Interviewer: The target is a 4a-hydroxytetrahydrobiopterin dehydratase from Pseudomonadota: MNDDFQGWERRDKPPTLFRRFAFAQYAQTRAFLDALSALSEEIQRHPQNINFGTTYVNITIGAVDDTALSAEDEQFAGRIAALAERGE

The starting design is an antibody Fv: VH: EVQLEQSGAELMKPGASVKISCKATGYDITKYFMEWIKQRPGHSLEWIGEIFLRFGHIYYNEKVKGKVTFTADASSNTAYMQLSSLTSEDSAVYYCARSYDGFEYWGQGTTLTVSS VL: DIELTQSPATLSVTPGDSVSLSCRASQSVSKYLHWYQQKSHESPRLLIKYASTLESGIPSRFSGSGSGTDFTLSINSVETEDFGVYFCQQALYPPLTFGGGTKLDIK

How does it sit?

Designer: Every structure and binding verdict here is a prediction from a model, not a measurement. Numbering runs sequentially along each chain, and residues without a chain label are the target's. The heavy chain lies along a target helix, where heavy-chain Glu35 and Glu50 form salt bridges with Arg30, and heavy-chain Lys31 with Glu41. The light chain meets the helix's start, around Tyr26.

Interviewer: Heavy-chain Phe33 packs against Arg30 and Leu33. Any binding benefit from Phe33 to Glu?

Designer: None. It's a large predicted liability, with no reliable pose. Glutamate probably covers Leu33 poorly and adds charge to an already acidic neighborhood.

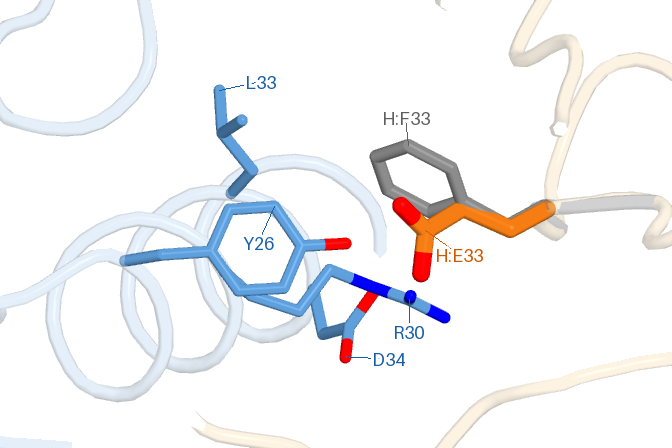
Heavy-chain Phe33 to Glu, overlaid on the earlier pose near Arg30 and Leu33, with the old side chain gray, the new orange and target residues blue. Here and below, any dashes link polar atoms that lie close in one sampled model; the description keeps to bonds found in a majority of the models.

Interviewer: Light-chain Leu92 touches Gln25 and hydrogen-bonds to Ala27, backbone to backbone. What's Leu92 to His likely to do to binding?

Designer: Likely diminish it. The pose becomes uncertain; perhaps the polar ring disturbs that backbone pairing.

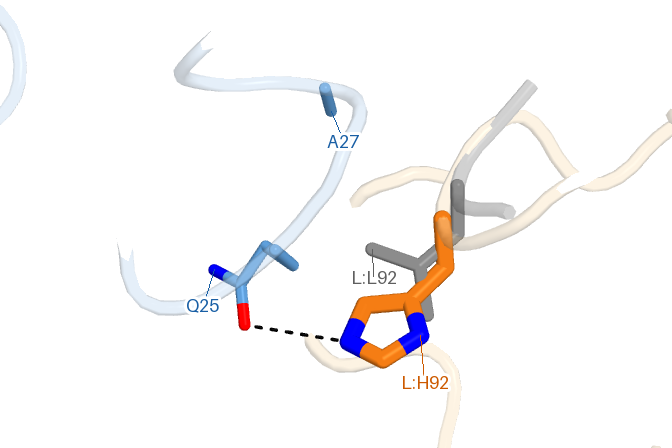
Light-chain Leu92 to His, beside Gln25 and Ala27.

Interviewer: Take heavy-chain Phe52 to Trp, Arg54 to Lys and Ser99 to Leu, with light-chain Tyr32 to Leu. The originals respectively graze Asp34 and Ser37, engage Ser37 and His46, hydrogen-bond to Arg30, and contact Ala27 and Gln28. Does this variant bind more tightly?

Designer: No; predicted binding is far weaker, without a dependable pose. Lost hydrogen bonds may contribute, but no single mutation can be blamed.

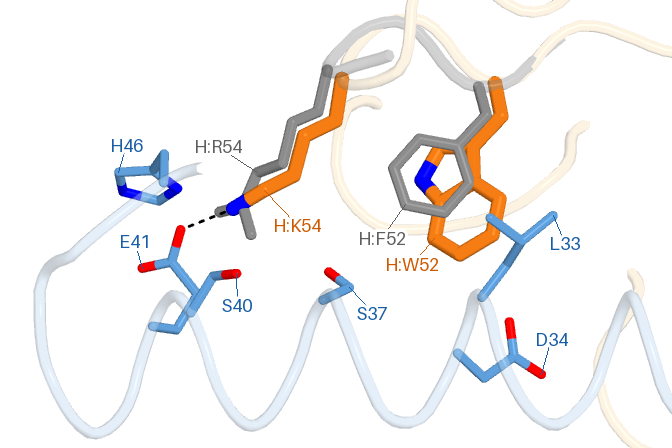
Heavy-chain Arg54 to Lys and Phe52 to Trp, near Asp34, Ser37 and His46.

Interviewer: Heavy-chain His57 rests on the target's Phe52. Is His57 to Lys likely to gain or lose affinity?

Designer: Likely neither; predicted affinity holds. Lysine keeps the packing and hydrogen-bonds to that residue's backbone, while light-chain Pro94 loses Thr54. These may cancel out.

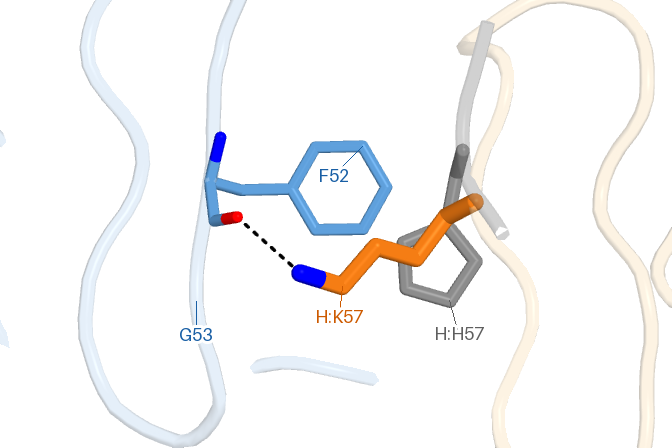
Heavy-chain His57 to Lys, beside the target's Phe52 and Gly53.

Interviewer: Heavy-chain Ser99 hydrogen-bonds to Arg30 through both side chain and backbone. Any benefit from Ser99 to Gly?

Designer: None. The model predicts a severe loss and cannot settle on a pose. Glycine removes the hydroxyl and may loosen the loop holding Arg30.

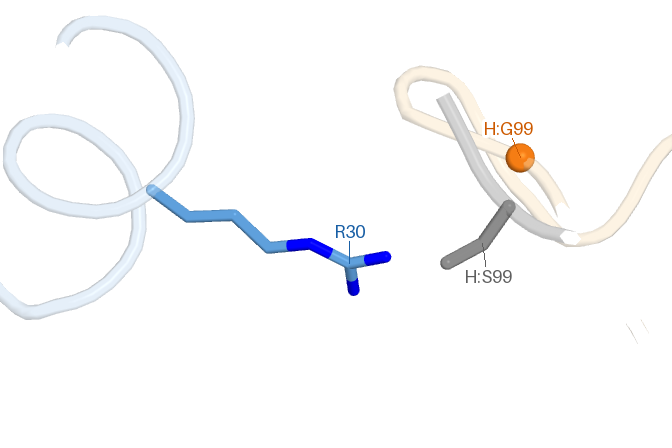
Heavy-chain Ser99 to Gly, beside Arg30.

Interviewer: Back to heavy-chain His57, on the target's Phe52. What's His57 to Val likely to do?

Designer: Likely enhance binding, so it becomes the running best. Valine touches the same ring, and a compact nonpolar side chain plausibly suits it better than histidine or lysine.

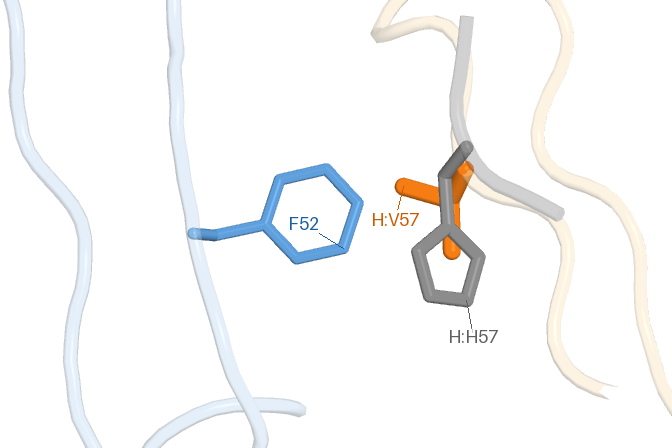
Heavy-chain His57 to Val, against the target's Phe52.

Interviewer: Heavy-chain Phe52 now leans on Ser37. Does Phe52 to Lys bind more tightly than the running best?

Designer: No; it's predicted to bind far more weakly, with no trustworthy placement. A charge may be costly to bury near Leu33.

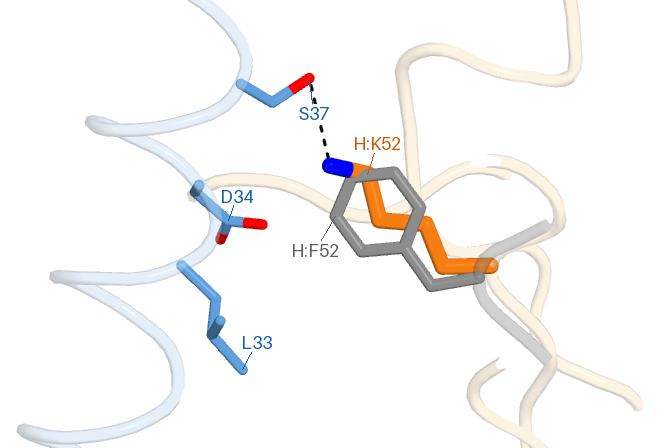
Heavy-chain Phe52 to Lys, near Leu33, Asp34 and Ser37.

Interviewer: Heavy-chain Phe55 covers Leu33, Leu36, Ser37 and Ile50. Would Phe55 to Ile gain or lose affinity?

Designer: It's expected to lose heavily, and the pose is unresolved. Isoleucine is still hydrophobic, so its shape, branched next to the backbone, may be the trouble.

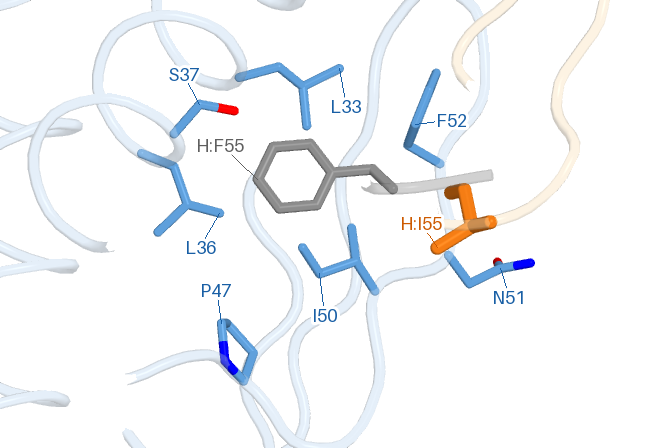
Heavy-chain Phe55 to Ile, near Leu33, Leu36 and Ile50.

Interviewer: Consider heavy-chain Glu35 to Asn, Ser99 to Asn and Tyr100 to Asp, with light-chain Leu92 to Val. The first two originals hold Arg30, the tyrosine touches Asp34, and the leucine meets Gln25 and Ala27. Any benefit?

Designer: None. It's a major predicted liability, with no convincing pose. Removing a salt bridge and placing an acid near Asp34 are both suspects, though neither is isolated.

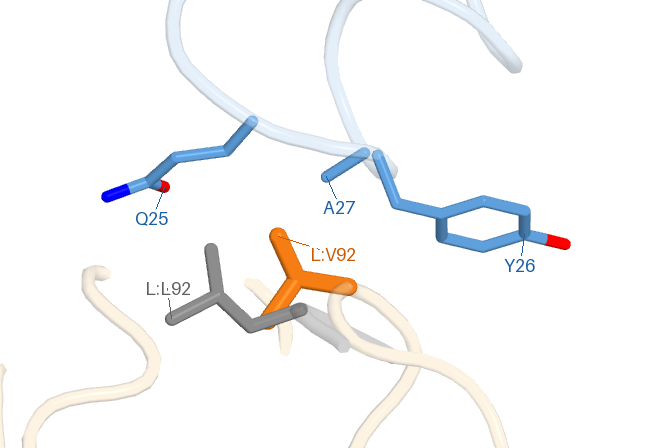
Light-chain Leu92 to Val, overlaid on the earlier pose near Gln25, Tyr26 and Ala27.

Interviewer: What's heavy-chain Phe52 to Leu likely to do, where the ring leans on Ser37?

Designer: Likely enhance binding greatly, making it the running best. Leucine only brushes Leu33 and Ser37, but heavy-chain Arg54 gains a hydrogen bond to His46, and heavy-chain Phe55 trades Leu33 for Ser40. A smaller, still nonpolar residue may let its neighbors settle.

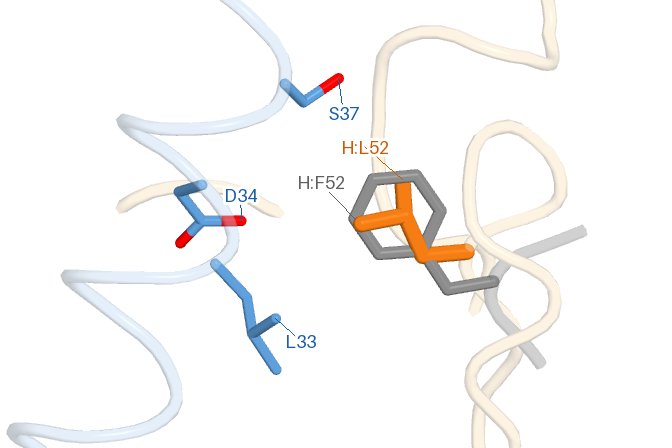
Heavy-chain Phe52 to Leu, near Leu33, Asp34 and Ser37.

Interviewer: Take heavy-chain Arg54 to Glu and Ser99 to Thr, with light-chain Tyr32 to Arg and Leu96 to Gln. The originals respectively contact Ser37, Glu41 and His46; Arg30; Ala27 and Gln28; and Tyr26. Is binding tighter?

Designer: No; computed binding is much weaker, and the placement unreliable. Turning a salt bridge with Glu41 into repulsion could contribute, but so could the other mutations.

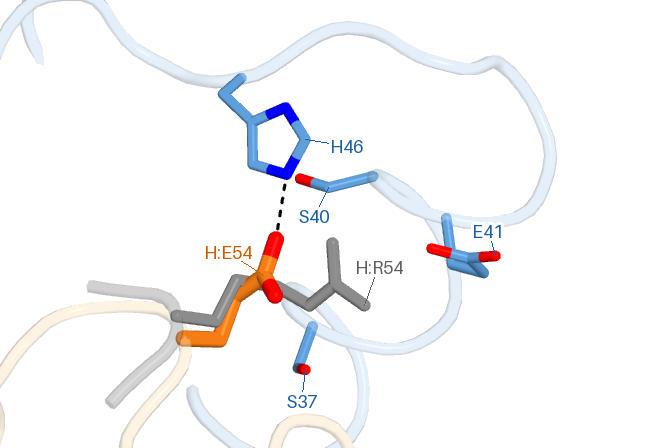
Heavy-chain Arg54 to Glu, near Ser37, Glu41 and His46.

Interviewer: Now heavy-chain Arg54 to Lys, Ser99 to Tyr and Tyr100 to Arg, with light-chain Pro94 to Asp. The arginine and serine start with those same partners, the tyrosine with Asp34, and the proline with Tyr26 and Thr54. Is affinity likely to rise or fall?

Designer: Likely to fall. Lysine keeps the Glu41 salt bridge and aspartate keeps proline's contacts, but the new arginine hardly reaches the target. The hydrogen bonds from positions 54 and 99 vanish, which may outweigh added packing elsewhere.

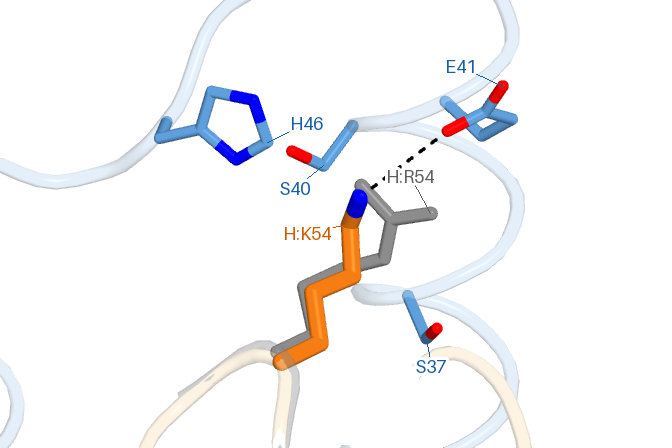
Heavy-chain Arg54 to Lys, near Ser37, Ser40 and Glu41.

Interviewer: Heavy-chain Phe33 still packs against Arg30 and Leu33. Any benefit from Phe33 to Trp?

Designer: None. It's a predicted liability. Tryptophan keeps both contacts and hydrogen-bonds to Asp34, and heavy-chain Tyr100 gains a backbone bond to Arg30. However, heavy-chain Lys31 and Ser99 lose backbone bonds, and heavy-chain Phe55 leaves Pro47. The larger ring may displace these neighbors.

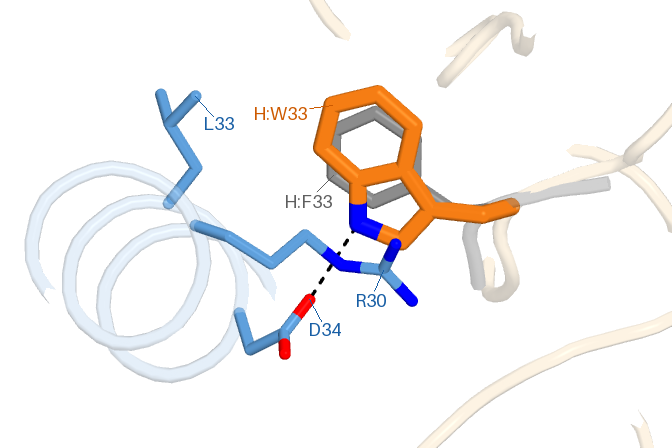
Heavy-chain Phe33 to Trp, near Arg30, Leu33 and Asp34.

Interviewer: Combine heavy-chain Phe33 to Trp and Phe55 to Leu with light-chain Pro94 to Leu and Leu96 to Phe. Heavy-chain Phe55 currently touches Leu36, Ser37, Ser40, Pro47 and Ile50, and both light-chain originals touch Tyr26. What's this likely to do?

Designer: Likely enhance binding, and all four carry into the running best. Tryptophan again bonds to Asp34, heavy-chain Leu55 covers Leu33, Leu36, Ser37 and Ile50, and both light-chain replacements pack against Tyr26. Light-chain Leu92 adds a backbone bond to Tyr26, though heavy-chain Arg54 loses its bonds to Ser37 and His46. Since tryptophan alone hurts, its companions presumably accommodate or outweigh it; none earns individual credit.

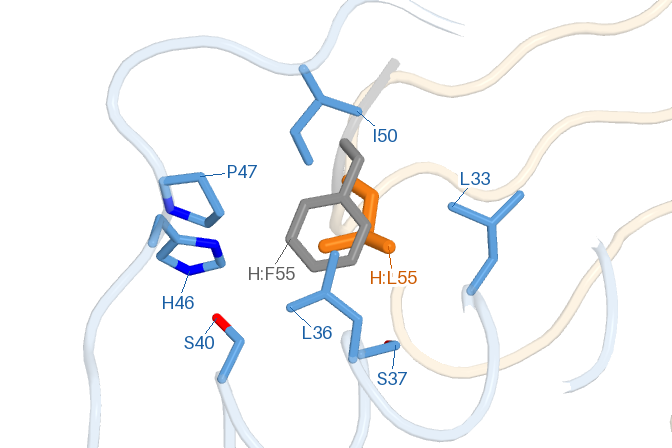
Heavy-chain Phe55 to Leu, near Leu33, Leu36 and Ile50.

Interviewer: Heavy-chain Arg54 now simply packs against Ser37 and Glu41. Does Arg54 to Thr bind more tightly?

Designer: No, predicted binding is essentially unchanged, so arginine stays. Threonine keeps only Ser37, suggesting that the long side chain contributes little in this setting.

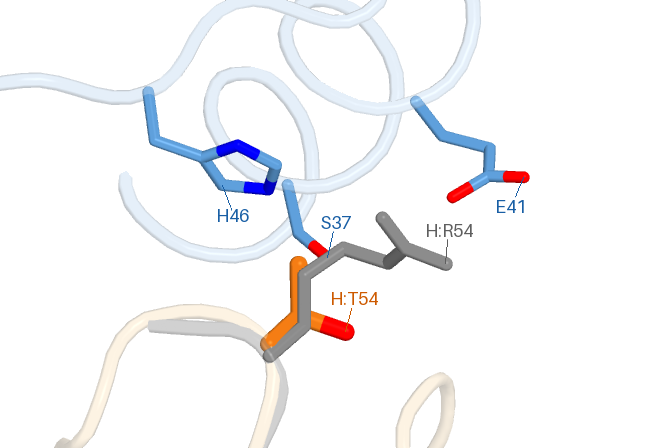
Heavy-chain Arg54 to Thr, near Ser37, Glu41 and His46.

Interviewer: Which design is best overall?

Designer: The one with heavy-chain Trp33, Leu52, Leu55 and Val57 and light-chain Leu94 and Phe96. It has a confidently modeled interface and is predicted to bind far better than the start: VH: EVQLEQSGAELMKPGASVKISCKATGYDITKYWMEWIKQRPGHSLEWIGEILLRLGVIYYNEKVKGKVTFTADASSNTAYMQLSSLTSEDSAVYYCARSYDGFEYWGQGTTLTVSS VL: DIELTQSPATLSVTPGDSVSLSCRASQSVSKYLHWYQQKSHESPRLLIKYASTLESGIPSRFSGSGSGTDFTLSINSVETEDFGVYFCQQALYLPFTFGGGTKLDIK

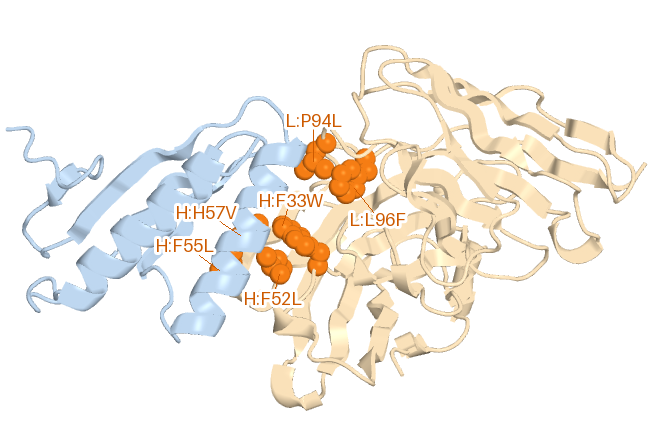
The final complex, with the target pale blue, the binder pale orange and side chains that differ from the start as orange spheres.

Interviewer: What does this target want from a binder?

Designer: The predictions favor surrounding Arg30 with heavy-chain Glu35, Glu50 and Ser99, plus an aromatic ring at heavy-chain 33. They favor nonpolar side chains of suitable shape along the patch around Leu33: leucine at heavy-chain 52, phenylalanine or, in combination, leucine at 55, and valine at 57. Around Tyr26, they favor hydrophobic packing from light-chain 94 and 96, with light-chain Leu92 preserving the backbone pairing.

They disfavor glutamate at heavy-chain 33, lysine at 52, isoleucine at 55, glycine at 99 and histidine at light-chain 92. An extra hydrogen bond guarantees nothing, because a mutation also changes what its neighbors can reach.